# A nanobody against an XRE family regulator

The target is an XRE family transcriptional regulator from Bacteroidota, possibly a single domain of the full protein. Its binding site combines a largely hydrophobic helical surface with a neighbouring loop near the C-terminus.

Target sequence: MESPSHLRHIGAMVKQAREYRGLSQEKLAENAALRRATIVDIELGKTNFEINTLVRIASALNFYLDVNLTPAD

Starting nanobody (VHH), 125 residues: QVQLVESGGGSVQAGGSLRLSCAASGRTVSDYAMAWFRQAPGKERENVAVIFRNGDGTYYAESVKGRFTISRDNAKNTVYLQMNSLKPEDTAVYYCAASTNLLIPPNVPEFYDYWGQGTQVTVSS

The predicted pose of the binder on its target:
Amino acid sequence: MESPSHLRHIGAMVKQAREYRGLSQEKLAENAALRRATIVDIELGKTNFEINTLVRIASALNFYLDVNLTPAD
Amino acid sequence: QVQLVESGGGSVQAGGSLRLSCAASGRTVSDYAMAWFRQAPGKERENVAVIFRNGDGTYYAESVKGRFTISRDNAKNTVYLQMNSLKPEDTAVYYCAASTNLLIPPNVPEFYDYWGQGTQVTVSS
Repeated sequence: MESPSHLRHIGAMVKQAREYRGLSQEKLAENAALRRATIVDIELGKTNFEINTLVRIASALNFYLDVNLTPAD
Repeated sequence: QVQLVESGGGSVQAGGSLRLSCAASGRTVSDYAMAWFRQAPGKERENVAVIFRNGDGTYYAESVKGRFTISRDNAKNTVYLQMNSLKPEDTAVYYCAASTNLLIPPNVPEFYDYWGQGTQVTVSS
């Protein structure tokens, strides 16, 4: 079974933001105090992660993390 | 998906005030980070202000801090930019923009998915 679409979408956003800043996955991981493998897996949508992991990534990229719940109905 | 229409632009003397409105249709403004950008002749489009989806956070460019206020009225599905103490250098076309991204660098137009057509603000000395 493929990765959940939410994880793939978040991973794509992280990759876009990292590439916008011109950072390698290794440099982003270093700046976020994470392992490089963690950044790789997140960008590929291969792993579930805690929201605080995403907060650390956003901070390391100097991006604002903006989340909302949208009614499905 | 969302359509944005700006209004409230016009001419004003330096020191004056204007309030811009950005009316949204198709989707609610609460679903997006909403921003105002401006573009003066011969310059690149620059961010003026952002209001984030959770309603707690705002961002302002240094050049407008203390003079401009971004706000959102969910009942009217409208975003506002209150512009006070206007200066000639505020002269520009002002654009409303919306982003679906979870990660937003305020001053980067590529991270905003939807745009209005703009409203002209002219500040004379």

Numbering runs sequentially along each chain rather than following an antibody scheme. All structures and outcomes here are computed, and none has been checked by experiment. Each step edits the working design, the best binder so far, and is compared with it.

## The CDR2 and CDR3 loops

Step 1 is R53N + P105F + V108I. In CDR2, Arg53 forms a salt bridge and hydrogen bonds with target Asp66 and touches Asn68. In CDR3, Pro105 rests on target Phe63 and Val108 on target Tyr20. Given these edits, the binder will likely bind far worse. The complex cannot be modelled reliably, so lost charge and added bulk are only possible causes.

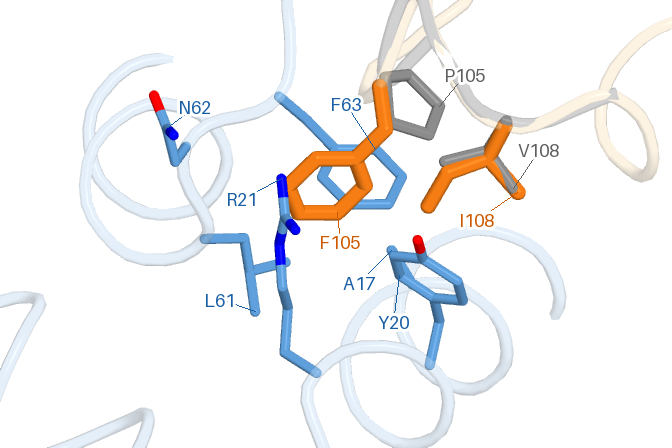
P105F and V108I laid onto the earlier pose near target Tyr20 and Phe63, with old side chains gray, new ones orange and target residues blue. These views use one predicted model apiece and draw its polar contacts as dashes; a bond that most other predictions lack is treated as absent in the text.

Step 2 is R53L + N54T + L103F. Arg53 pairs with target Asp66, Asn54 grazes Asp66 and Val67, and Leu103 nestles among target Met13, Val14, Ala58, Phe63 and Leu65. The variant shows a predicted loss of affinity. Its placement is uncertain, though leucine cannot form the salt bridge and phenylalanine may crowd the hydrophobic pocket.

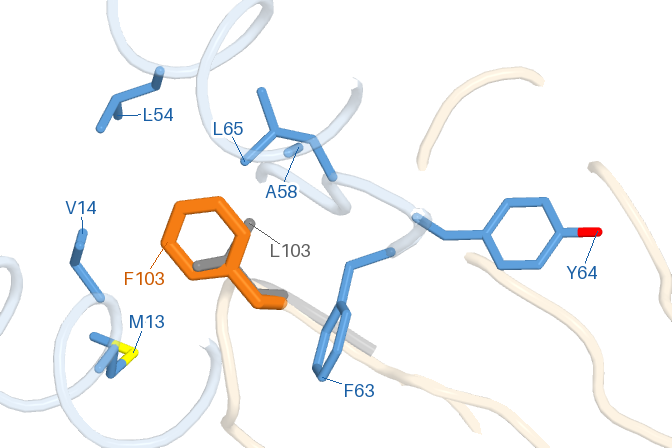
L103F among target Met13, Val14, Ala58, Phe63 and Leu65.

Step 3 is D31S + G57R + V108D. Asp31 in CDR1 brushes target Asn68 and Thr70, Gly57 has no stable contact, and Val108 leans on target Tyr20. The computed consequence for complex formation is a gain, and this becomes the working design. Arg57 forms a salt bridge with target Asp66 and hydrogen-bonds to the Leu65 backbone. Asp108 hydrogen-bonds to target Tyr20, which binder Pro105 now also touches, while Ser31 stays peripheral. The added polar pairings plausibly help, although no edit is isolated.

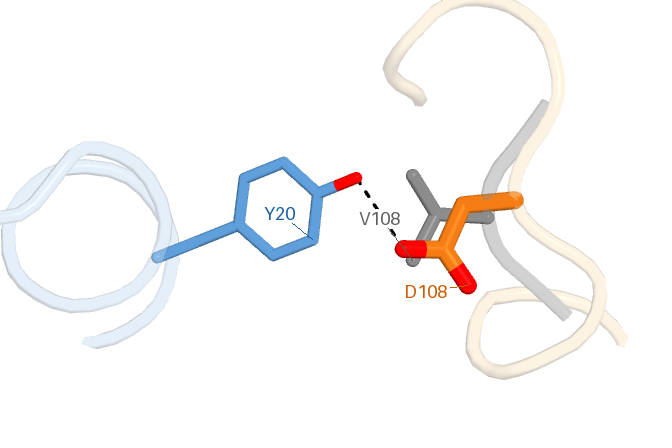
V108D beside target Tyr20.

Step 4 is S30N + F52L. Ser30 skims target Asn68, and Phe52 in CDR2 lies against target Tyr64 and Asp66. In silico, affinity improves, and both edits are carried forward. Asn30 remains marginal and Leu52 keeps the ring's partners. Binder Val50 now reaches target Tyr64, while Arg57 loses its salt bridge. The smaller leucine may let CDR2 settle more closely around the tyrosine.

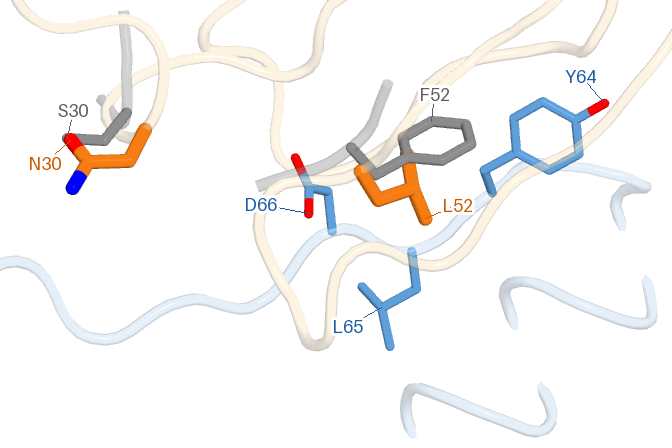
F52L and S30N, shown with target Tyr64, Leu65 and Asp66.

## Around target Asp66, Tyr64 and Tyr20

Step 5 is A33I + R53L. Ala33 lightly touches target Asp66, the salt-bridge partner of Arg53. Predicted binding goes down sharply. Ile33 presses against Asp66, and Leu53 keeps its main-chain hydrogen bond but loses the salt bridge and the bond to the target backbone. Surrounding a carboxylate with hydrocarbon while removing its counter-charge is probably costly.

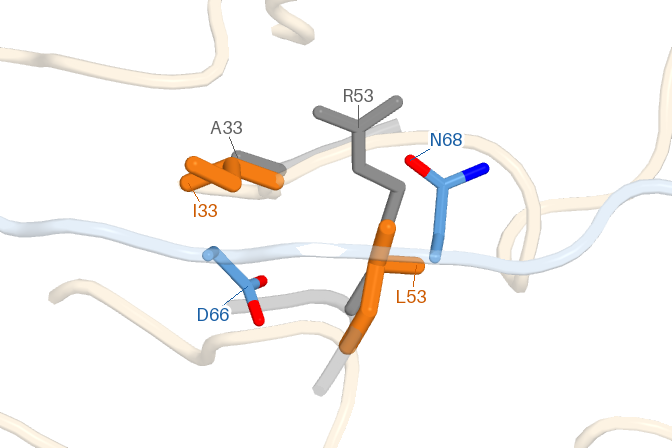
R53L and A33I near target Asp66 and Asn68.

Step 6 is Y59N + D108R. Tyr59 in CDR2 lies against target Tyr64, and Asp108 hydrogen-bonds to target Tyr20. With these edits, the binder is expected to bind much more weakly. Yet each new residue touches and hydrogen-bonds to the same tyrosine its predecessor met, so the contacts do not explain the fall. Charge reversal near target Arg21 is one possibility.

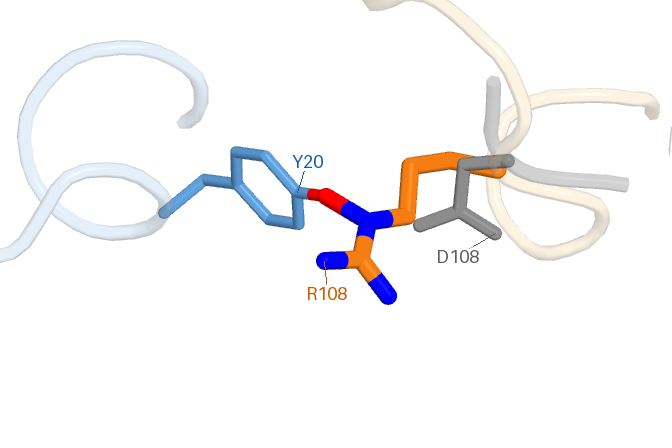
D108R beside target Tyr20.

Step 7 is L52Y + I104L. Leu52 touches target Tyr64 and Asp66, while Ile104 in CDR3 meets Tyr64 through both packing and a backbone-to-backbone hydrogen bond. The predicted result is a large affinity loss. Tyr52 keeps its partners, but Leu104 retains only the hydrogen bond. Binder Val50 and Tyr59 leave Tyr64, and Arg57 trades its bond to target Leu65 for contact with that ring. The altered shapes seem to disturb the fit around it.

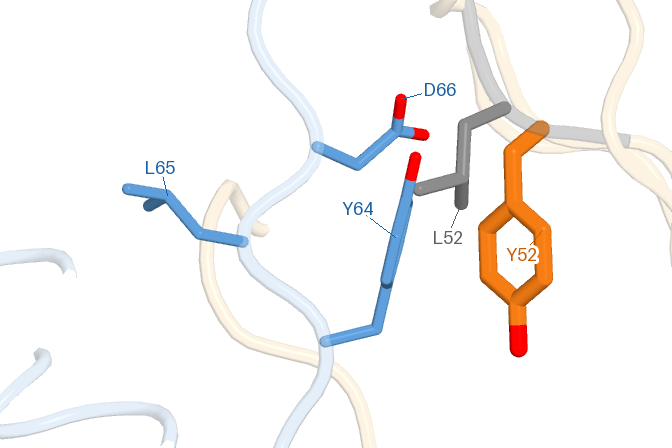
L52Y against target Tyr64, Leu65 and Asp66.

Step 8 is S31Q + R53W. Ser31 has no lasting contact, and Arg53 pairs with target Asp66. Complex formation is modelled as less favorable. Gln31 grazes target Asn68, Thr70 and Pro71, and Trp53 spreads over Val67, Asn68 and Leu69. A main-chain hydrogen bond to Asp66 appears at binder Ala33 as one disappears at Asn54. The wider contact apparently fails to repay the lost salt bridge.

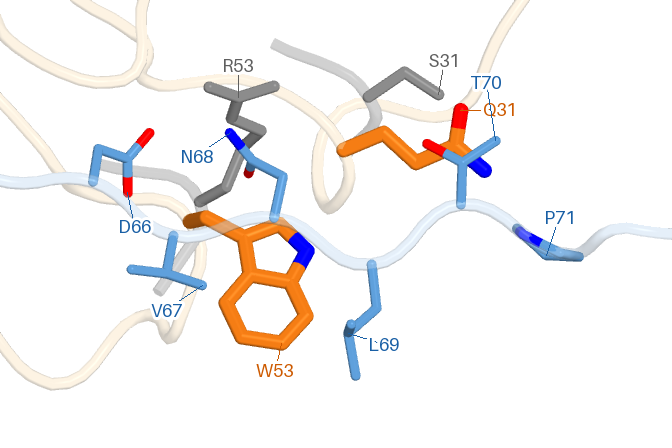
R53W and S31Q along target Asp66 through Pro71.

## The helical surface and the loop beside it

Step 9 is Y59E + L102Q. Tyr59 touches target Tyr64, while Leu102 in CDR3 covers target Ile10, Met13, Leu65 and Val67 and bonds backbone-to-backbone with Asp66. Computed affinity is about level with the working design, which stays unchanged. Glu59 still meets Tyr64, and Gln102 keeps Met13 and the backbone bond, though Arg53 and Arg57 lose hydrogen bonds to the target backbone. Both positions appear to tolerate polar side chains, unless the edits offset each other.

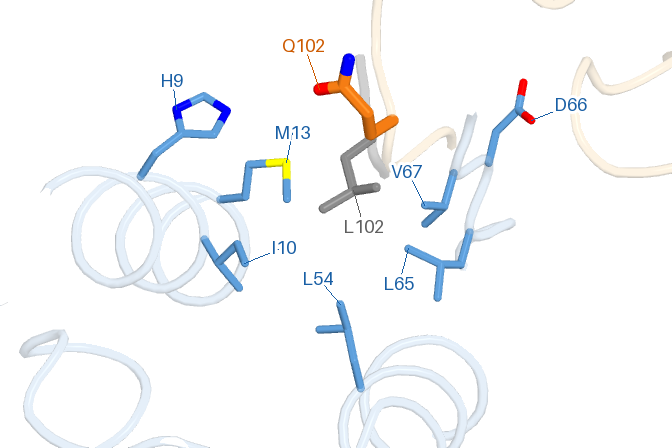
L102Q near target Ile10, Met13, Leu65 and Val67.

Step 10 is L52F + D108V, restoring two starting residues. Leu52 adjoins target Tyr64 and Asp66, and Asp108 bonds to target Tyr20. Binding is predicted to drop steeply. Phe52 keeps its partners, but Val108 cannot make the hydrogen bond. Binder Val50, Leu102 and Pro105 lose touch with target Tyr64, Leu65 and Tyr20 respectively, suggesting that both loops sit less snugly.

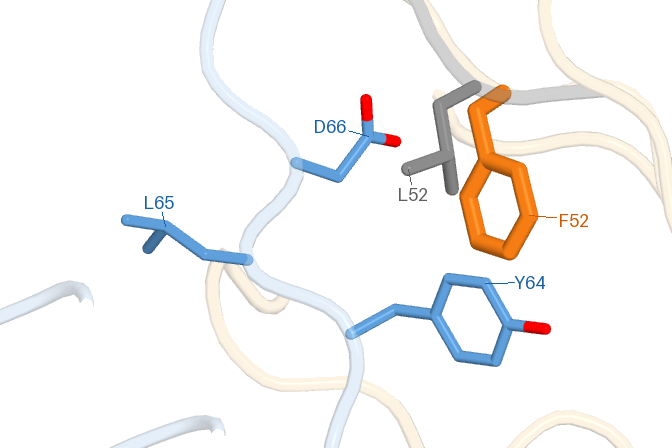
L52F beside target Tyr64, Leu65 and Asp66.

Step 11 is P106Y + D108Y. Pro106 rests against target Asn62 and Tyr64, and Asp108 against target Tyr20. So edited, the binder will probably bind far less well. No dependable model of the complex emerges. Two large rings may not fit here, and removing proline could loosen CDR3.

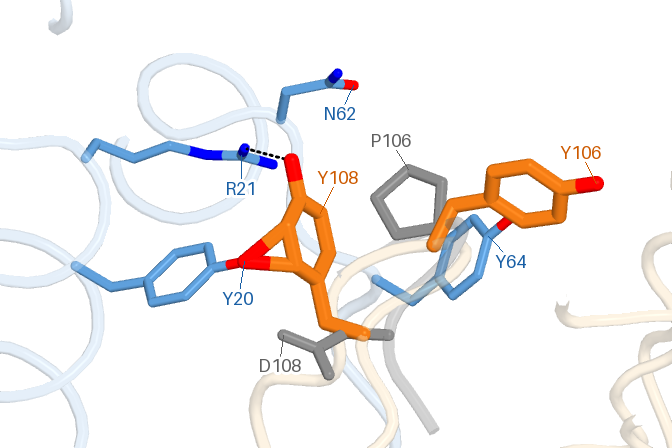
D108Y and P106Y near target Tyr20, Arg21, Asn62 and Tyr64.

Step 12 is Y59N + P106K. Both old residues touch target Tyr64, and Pro106 also meets Asn62. The variant suffers a large predicted loss of affinity. Asn59 adds a hydrogen bond to Tyr64, but Lys106 misses Asn62 and Arg57 releases the target Leu65 backbone. Flexible lysine may support the loop less well than proline. Y59N, shared with step 6, could also be responsible.

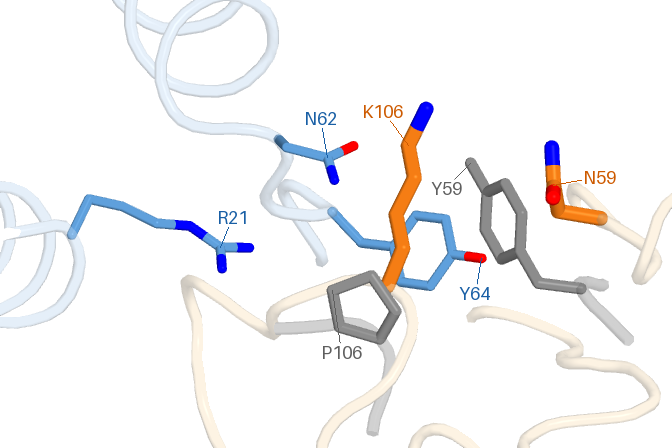
P106K and Y59N near target Arg21, Asn62 and Tyr64.

## The target loop from Phe63 to Asn68

Step 13 is L52F + R53K. Leu52 contacts target Tyr64 and Asp66, and Arg53 engages Asp66 and Asn68. The modelled effect on complex formation is a loss. Lys53 reproduces the arginine's contacts, salt bridge included, and Phe52 those of leucine. However, binder Val50 again leaves Tyr64 and Asn54 loses its bond to Asp66. The recurring Val50 change casts suspicion on the ring at 52, without clearing lysine.

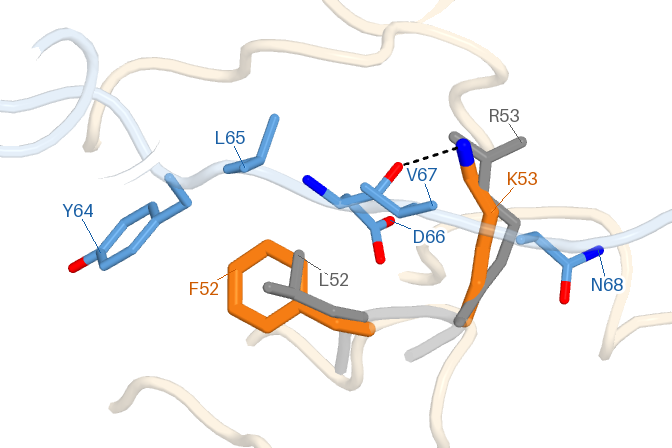
R53K and L52F along target Tyr64 through Asn68.

Step 14 is N54S + N101R. Asn54 hydrogen-bonds through its main chain to target Asp66, and both touches Val67 and bonds to its backbone. Asn101 in CDR3 only skims Asp66. In silico, affinity rises, giving a new working design. Ser54 keeps just the Asp66 bond, and Arg101 remains a glancing contact. The contacts offer no explanation, though extra positive charge near the aspartate might help.

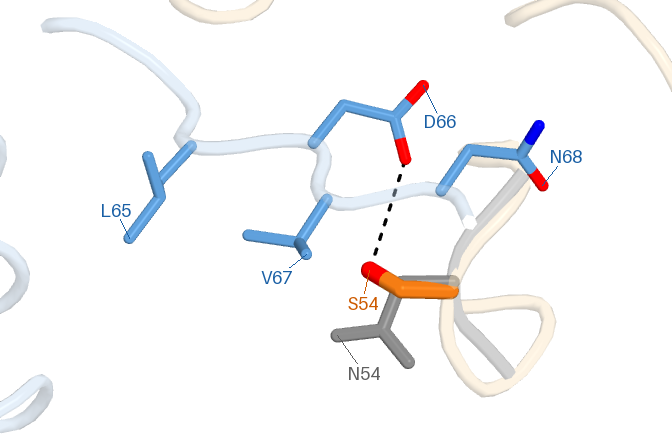
N54S beside target Asp66 and Val67.

Step 15 applies L52F + D108V to this working design, where Leu52 still meets target Tyr64 and Asp66, and Asp108 target Tyr20. Predicted binding falls heavily. Phe52 and Val108 touch the same residues, but the Tyr20 hydrogen bond vanishes. Binder Val50, Ser54 and Leu102 also lose their holds on target Tyr64, Asp66 and Leu65 respectively. As in step 10, a looser fit is the likely reason.

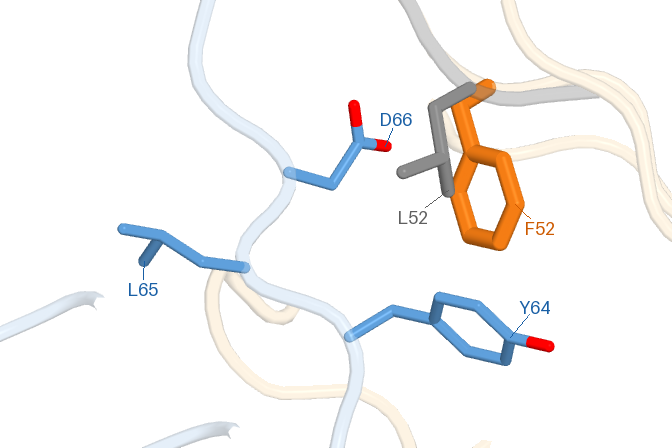
L52F with target Tyr64, Leu65 and Asp66.

Step 16 is S54N + P105W. The Ser54 main chain bonds to target Asp66, and Pro105 lies against target Tyr20 and Phe63. With this pair, the binder is expected to bind far worse. Both new residues keep those contacts, and Arg101 gains a hydrogen bond to target Gln16. But Val50 and Tyr59 lose target Tyr64, and Leu103 loses target Met13. Since earlier working designs carry Asn54, the bulky tryptophan is the likelier cause, perhaps levering the binder aside.

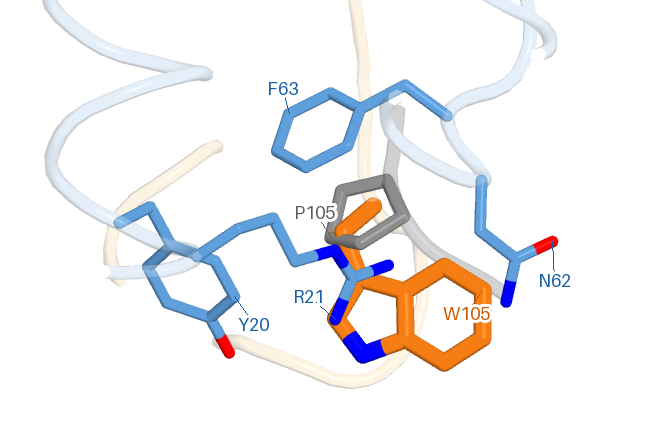
P105W near target Tyr20, Arg21, Asn62 and Phe63.

Step 17 is L52E + Y59L. Both old residues lie against target Tyr64, and Leu52 also meets Asp66. The computed outcome is a large affinity loss. Leu59 keeps its contact, but Glu52 only grazes the target loop and Ser54 loses its bond to Asp66. Repulsion between Glu52 and that aspartate is a plausible cause.

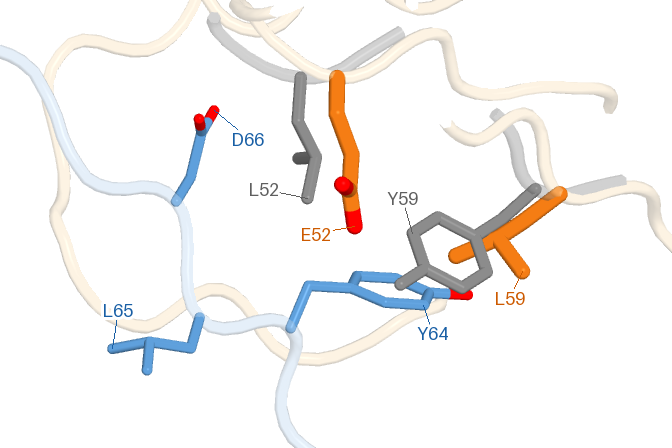
L52E and Y59L near target Tyr64, Leu65 and Asp66.

## What the site asks of a binder

The best design is that of step 14, carrying S30N + D31S + F52L + N54S + G57R + N101R + V108D. It is predicted to bind far better than the start, with a confidently modelled interface.

Final sequence: QVQLVESGGGSVQAGGSLRLSCAASGRTVNSYAMAWFRQAPGKERENVAVILRSGDRTYYAESVKGRFTISRDNAKNTVYLQMNSLKPEDTAVYYCAASTRLLIPPNDPEFYDYWGQGTQVTVSS

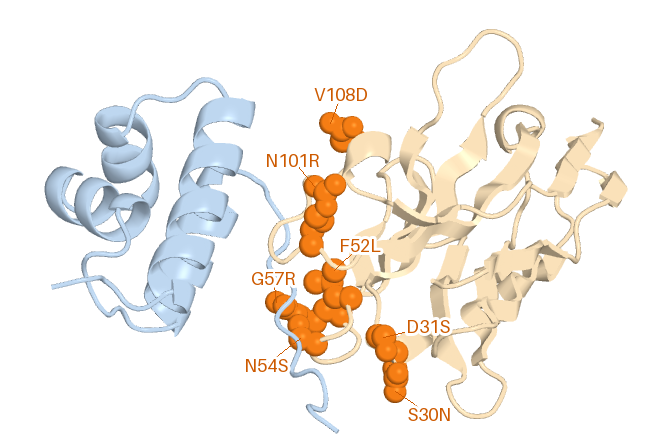
The final complex, with the target pale blue, the binder pale orange and side chains that differ from the start as orange spheres.

The predictions favor a CDR3 that pairs its backbone with the target loop, through Leu102 to Asp66 and Ile104 to Tyr64. Binder Leu103 fills the hydrophobic pocket of target Met13, Ala58, Phe63 and Leu65. Compact prolines suit positions 105 and 106, while Asp108 hydrogen-bonds to target Tyr20 and Phe111 rests on Tyr20 and Phe63.

In CDR2, the models favor Arg53 opposite target Asp66, serine at 54, and Arg57 reaching the target Leu65 backbone. Position 52 does best with leucine, which joins Val50 and Tyr59 around target Tyr64. Glutamate at 59 and glutamine at 102 are tolerated together, without predicted gain.

The features to avoid are rings or an acid at 52, loss of positive charge at 53, bulky replacements for the prolines, and loss of the aspartate at 108. Because every step combines edits, these preferences are inferences, firmest where the same pattern recurs.